# A minibinder against a MarR-type domain

The target is an HTH marR-type domain-containing protein from Alcaligenaceae.

Target sequence: MMMFQLYRAWSASNPIFIRLCEGRFNITRREWRILAIANMHPALTGTALAEAAALDTARCSRAVSTLCEKGLLKRTRDTKDSRVVHVSVTELGMQRYEEVMPVVASLNEEIFQDLSAAELSALSSMLDRVTSRAALMLESNVVQERARRNR

Starting binder: MTKKEVREEIKEMRRFYRLRLKSIKRAIREHKRNAKTNKLYRGAVPISKQHYKNVKAEYKRVIRDLKALLQ

Here is the predicted structure of the unmutated complex.
């Protein structure tokens, strides 16, 4: 089953990045992903940030709070609607991102080193198509039952 | 955008990109130093150097386009 193969690839590679992030840079893998997205897309809402990070809103909110406590992110209320909160990177967060990003990228290149440039391009395109299809299926309620909270 | 808003945006973009480029230069120095004794950083050095070039080109392009709105 293809979805299990994707999970296995993630599970095999993820510990490498956990050791780098937690052991060397004192942030979690999840915190790194959120910091990276905030550096690439300034002023996202918490909901948009969670979506970009492929996290539920609760997990994303907790990680943003931890990054704020570390001085890497900040929250700012929207000037037109004070119920809307944007997340942006601080100067320290930008410095940390630029310190970590090339090391993460180098390890990522090593993990994929046995694939050609053409294979990487094709794989990227295929993964984008699968992701887009899954998003459409979720939006269309292809499964009408909802996940049960607190189970 | 008004010309006043454009001038403020130029000022903000200069501050943002200058800080970003400074952060990348700092990272390059740290990775070069660490690469002498730690293999983990050897691959990071060329990546961070290319990143600097890309961000510098982006900075120049963004400022040029904003200044064009003042003419």
């Amino acid at each position: 089953m293809m979805m299990f193969q994707l999970y296995r690839a993630w599970s095999a590679s993820n510990p490498i990045f956990i050791r780098l992030c937690e052991g060397r840079f004192n942030i979690t893998r999840r915190e790194w992903r959120i910091l990276a997205i905030a550096n690439m897309h300034p002023a996202l809402t918490g909901t948009a940030l969670a979506e970009a990070a492929a996290l539920d809103t609760a997990r994303c909110s907790r990680a943003v709070s931890t990054l704020c406590e570390k001085g890497l992110l900040k929250r700012t209320r929207d000037t037109k609607d004070s119920r809307v909160v944007h997340v942006s990177v601080t100067e320290l967060g930008m410095q940390r991102y630029e310190e970590v990003m090339p090391v993460v990228a180098s390890l990522n290149e090593e993990i994929f080193q046995d694939l050609s440039a053409a294979e990487l391009s094709a794989l990227s395109s295929m993964l984008d198509r699968v992701t887009s299809r899954a998003a459409l299926m979720l939006e269309s309620n292809v499964v009408q039952e909802r996940a049960r909270r607190n189970r | 955008m008004t010309k006043k808003e454009v001038r403020e945006e130029i000022k903000e973009m200069r501050r943002f990109y200058r800080l970003r480029l400074k952060s990348i230069k700092r990272a390059i120095r740290e990775h070069k130093r660490n690469a002498k004794t730690n293999k983990l950083y050897r691959g990071a050095v060329p990546i961070s150097k290319q990143h600097y070039k890309n961000v510098k080109a982006e900075y120049k392009r963004v400022i040029r386009d904003l200044k064009a709105l003042l003419q």

All structures and binding effects here are computed, presumably reasonable guesses rather than measurements.

## Around target M94 and E98

How would you characterise binding after the binder mutations R20→L and I24→Q?

Result: impaired binding is predicted. In helix 1, R20 forms a salt bridge with target E98, whereas leucine only rests against E98 and M94. Q24 adds a hydrogen bond to E98, and binder R26 one to target Q95. Position 20 may need a polar partner for E98, though neither mutation is isolated.

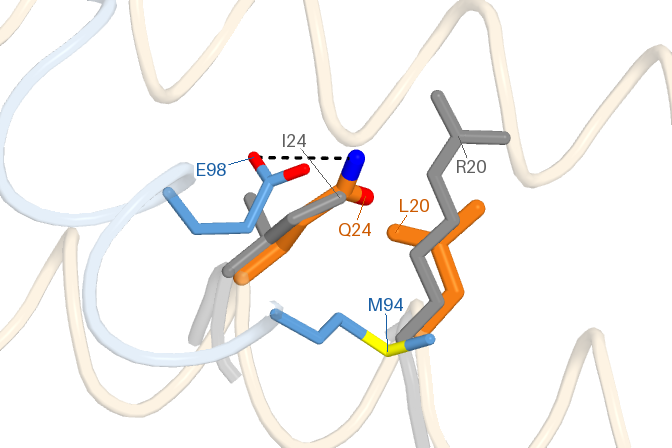
R20→L and I24→Q beside target M94 and E98, with old side chains gray, new ones orange and target residues blue. These views use one predicted model apiece and draw its polar contacts as dashes; the description keeps to bonds found in a majority of the models.

What happens to affinity when A27→L and A44→W are introduced?

Result: predicted affinity falls sharply. A27 originally touches target E98, while A44, in helix 2, lies against target P102 and V103. The variant cannot be placed reliably, perhaps because one or both sites lack room.

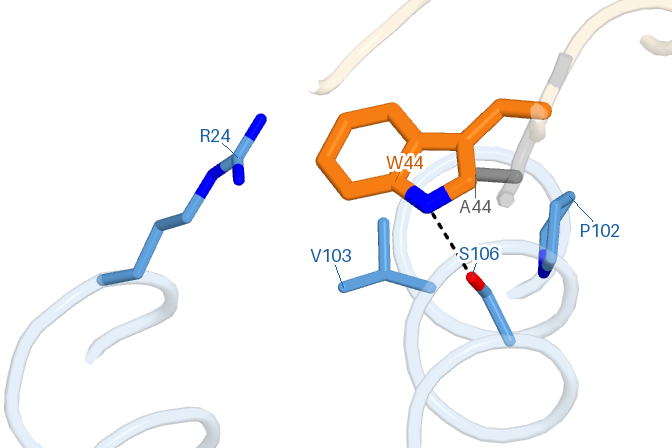
A44→W with target R24, P102, V103 and S106.

Is F16→W expected to increase affinity?

Result: no, little change is expected. The larger ring meets target M94 just as phenylalanine does, and finds no new partner.

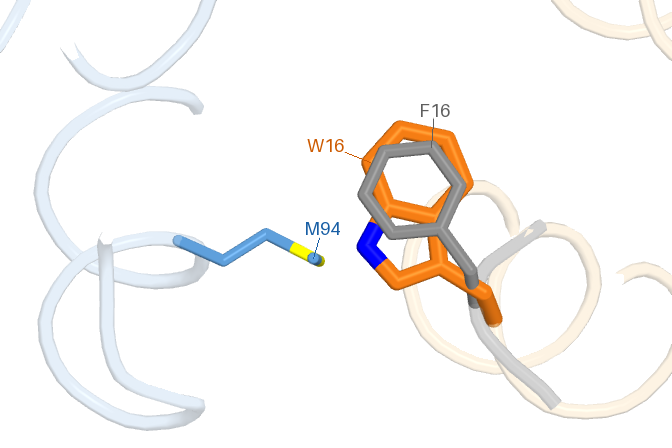
F16→W with target M94.

How does A27→R alter recognition of the target?

Result: predicted recognition worsens. Arginine keeps the contact with target E98 and forms a salt bridge with E99, but binder L19 loses target E91 and M94, and binder S23 loses Q95. The long side chain may displace helix 1.

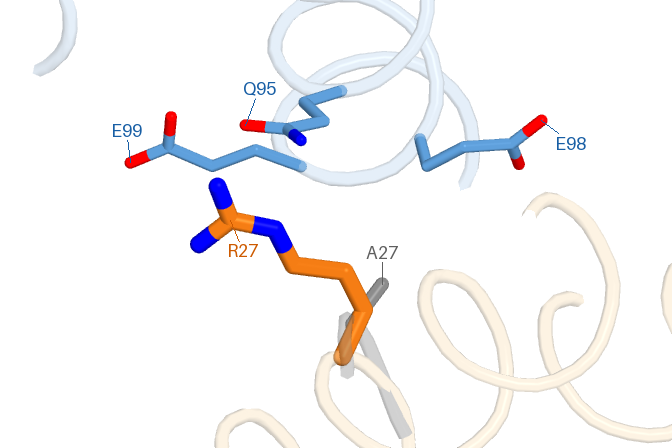
A27→R with target Q95, E98 and E99.

## The P102 patch and the helix 1 face

How would you characterise binding with L40→W and A44→D?

Result: severely impaired binding is predicted, with no dependable binding position. In the baseline, these helix 2 residues cover target P102, V103 and L107. Either extra bulk or a charge could disrupt that hydrophobic patch.

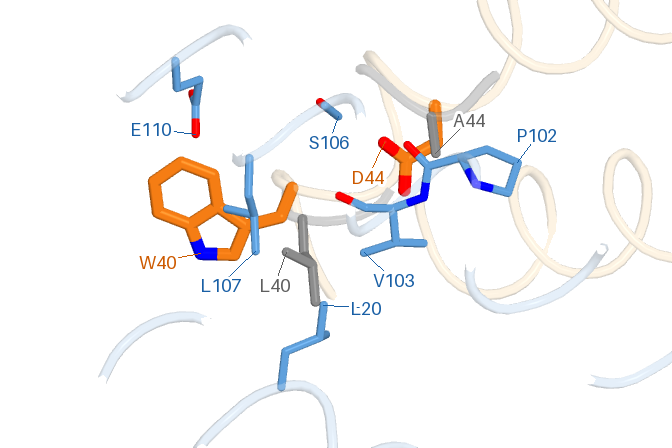
A44→D and L40→W, overlaid on the earlier design's pose, with target L20, P102, V103, S106, L107 and E110.

What happens to affinity with S23→W?

Result: predicted affinity holds steady. Tryptophan keeps serine's neighbours, target Q95 and E98, and reaches E91 and M94. Binder I47 gains target E109, while binder A27 loses E98. Wider coverage brings no evident benefit.

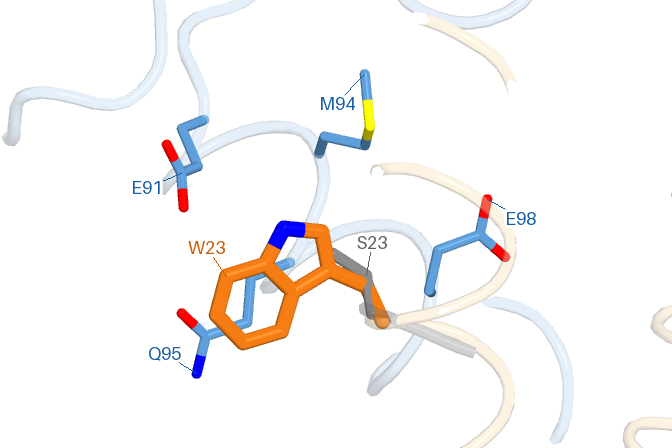
S23→W with target E91, M94, Q95 and E98.

Is S48→A expected to increase affinity?

Result: yes, an increase is expected, and this variant becomes the baseline. Both side chains sit against target P102, whose nonpolar ring plausibly prefers a methyl group to a hydroxyl. Alanine also favors helices. Elsewhere, binder R26 gains a hydrogen bond to target Q95, and A27 eases away from E98.

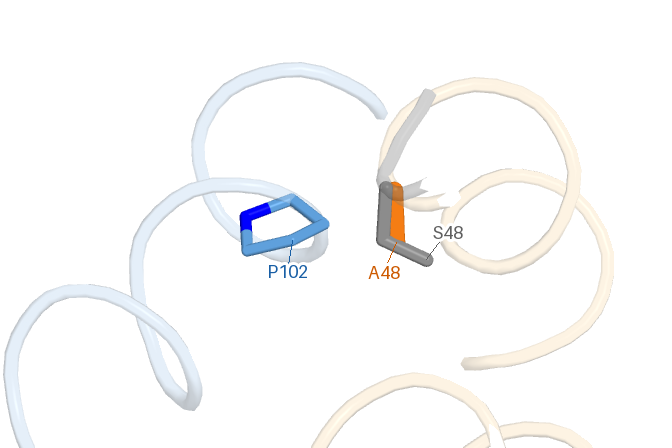
S48→A with target P102.

How does A27→G alter recognition?

Result: predicted recognition worsens. Alanine now only grazes target E98 and E99, and glycine makes no lasting contact. So small a loss hardly explains the outcome; glycine's flexibility may weaken helix 1.

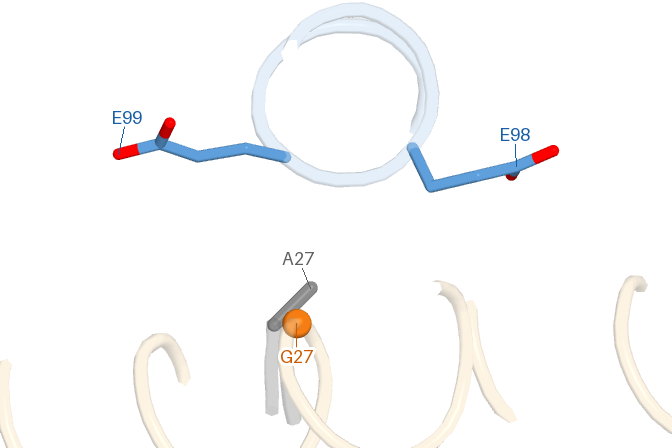
A27→G with target E98 and E99.

How would you characterise binding with L19→Y and L40→I?

Result: essentially unchanged binding is predicted. Tyrosine keeps leucine's contacts with target E91 and M94, adding hydrogen bonds to Q95 and the E91 backbone. Where L40 lies against target V103 and L107, isoleucine merely brushes L20, V103 and S106. Gain and loss may cancel.

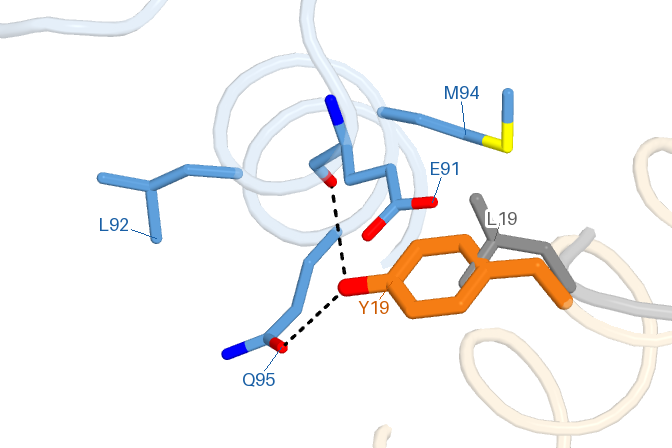
L19→Y with target E91, L92, M94 and Q95.

What happens to affinity with A44→G?

Result: predicted affinity holds steady. Alanine's contact with target P102 and V103 gives way to a faint touch on P102 and S106. Binder M13 and F16 reach target P42, and F16 also meets target H41. The methyl group at 44 seems dispensable.

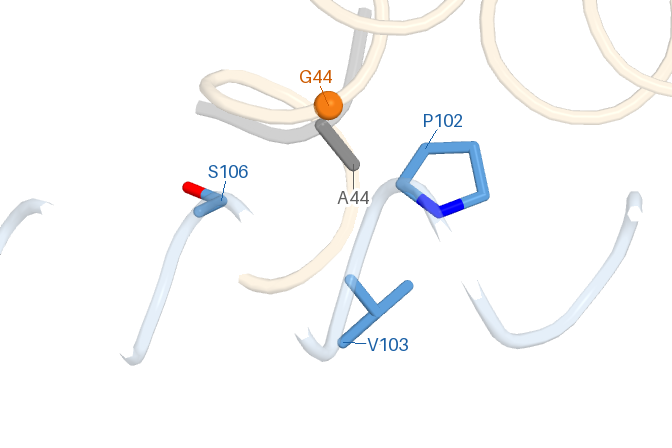
A44→G with target P102, V103 and S106.

Are E30→D and A44→E expected to increase affinity?

Result: no, a decrease is expected. Shortening binder E30 removes a like-charge encounter with target E99, but E44 puts a carboxylate against nonpolar P102 and V103. Binder L40 loses V103 and L107, and H31 loses its packing against E99, although M13 and F16 gain contacts around target residues 40–42. Crowding at 44 is a plausible but unisolated cause.

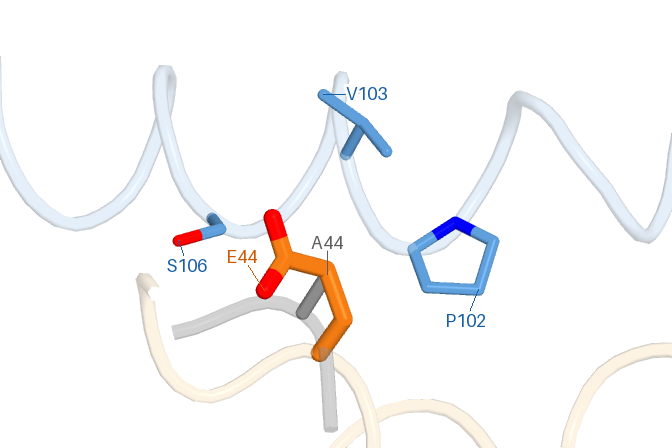
A44→E with target P102, V103 and S106.

## The rim and centre of the interface

How do F16→W and H31→F alter recognition?

Result: predicted recognition improves, and both mutations join the baseline. Position 16 now extends beyond target M94 to V89, T90 and E91. F31 gives up histidine's hydrogen bond to the E99 backbone but stays against E99, P102 and V103, a largely nonpolar setting. Binder R15 and K39 gain salt bridges to target E91 and E110, respectively, while the R26–Q95 bond and the E30–E99 repulsion disappear. F16→W alone changed little earlier, which points toward F31 or the combination, though F31 is never tested separately.

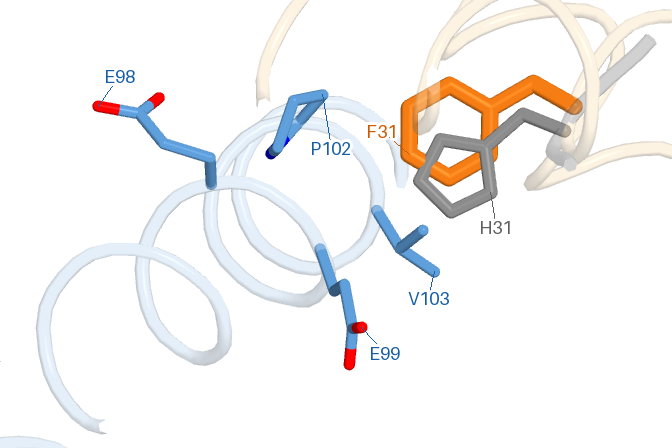
H31→F with target E98, E99, P102 and V103.

How would you characterise binding with R20→Q and Y41→D?

Result: improved binding is predicted, and both mutations are carried forward. Q20 stays against target M94 and replaces the salt bridge to E98 with a hydrogen bond, keeping a polar link that leucine could not. Binder D41 trades tyrosine's contacts with target R24 and V103 for a salt bridge to R24. Either mutation, or both, could be responsible.

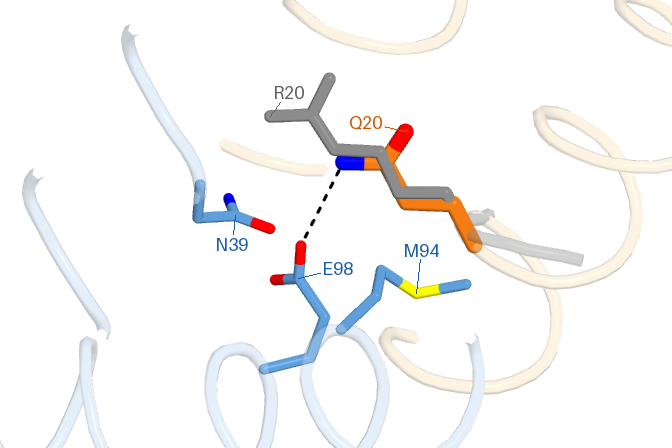
R20→Q with target N39, M94 and E98.

What happens to affinity with A44→V?

Result: predicted affinity falls steeply. Valine still touches target P102 and V103, but binder W16 loses T90 and E91, and K39 loses its packing against E110. Binder S23 and R26 gain contacts with Q95. Even this modest, branched enlargement seems to shift the binder, consistent with a tight space at 44.

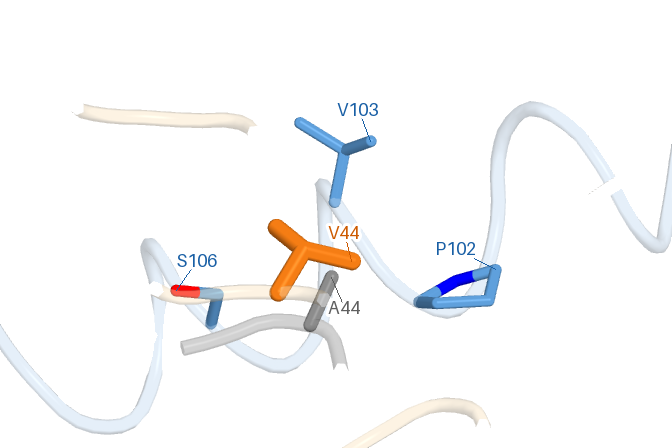
A44→V with target P102, V103 and S106.

Is N34→D expected to increase affinity?

Result: no, little change is expected. Asparagine only skims target R24, and aspartate makes no persistent contact, so its charge apparently goes unused.

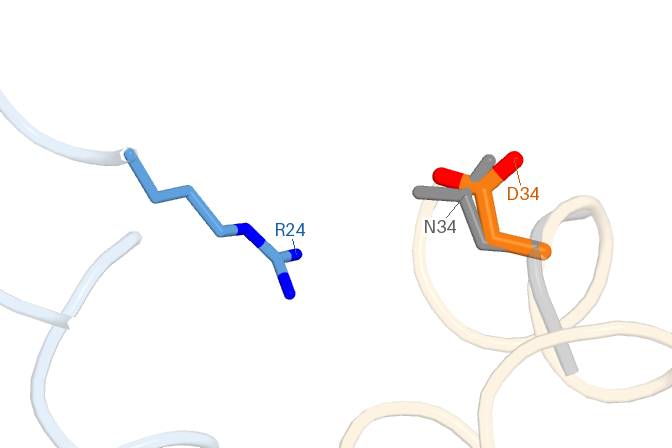
N34→D with target R24.

How do A27→D and I47→Q alter recognition?

Result: predicted recognition worsens greatly, and no trustworthy complex emerges. Aspartate would stand near acidic target E98 and E99, which alanine only grazes. Glutamine replaces an isoleucine spanning target P102, A105, S106 and E109. Repulsion, lost hydrophobic contact or both could be at work.

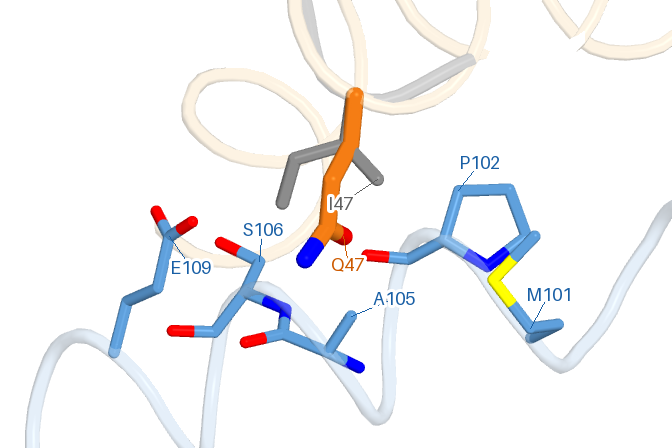
I47→Q, overlaid on the earlier design's pose, with target M101, P102, A105, S106 and E109.

## What the target asks of a binder

The best design carries F16→W, R20→Q, H31→F, Y41→D and S48→A. Its interface is confidently modelled, and it is predicted to bind far better than the starting binder.

Final binder: MTKKEVREEIKEMRRWYRLQLKSIKRAIREFKRNAKTNKLDRGAVPIAKQHYKNVKAEYKRVIRDLKALLQ

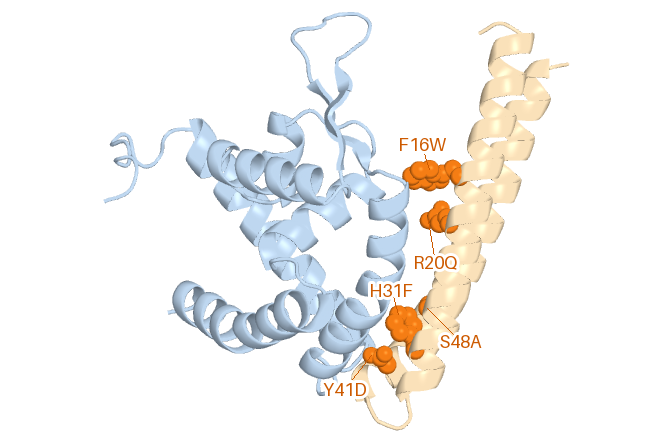
The final complex, with the target pale blue, the binder pale orange and side chains that differ from the start as orange spheres.

The predictions favor nonpolar cover for the target's P102 patch, supplied by binder F31, L40 and I47, with small residues at 44 and 48. Around target M94, they favor an aromatic at 16 and a large side chain at 19.

Polar partners serve the charged residues in the favored design. Binder Q20 and H51 hydrogen-bond to target E98, with I24 alongside, while binder R15, K39 and D41 pair with target E91, E110 and R24, respectively.

The predictions argue against anything larger than alanine at 44, and for keeping alanine at 27, where both arginine and glycine fare worse. Leucine at 20 and glutamine at 47 are also suspect, though each appears only alongside another mutation. Above all, avoid adding a contact that costs the fit elsewhere.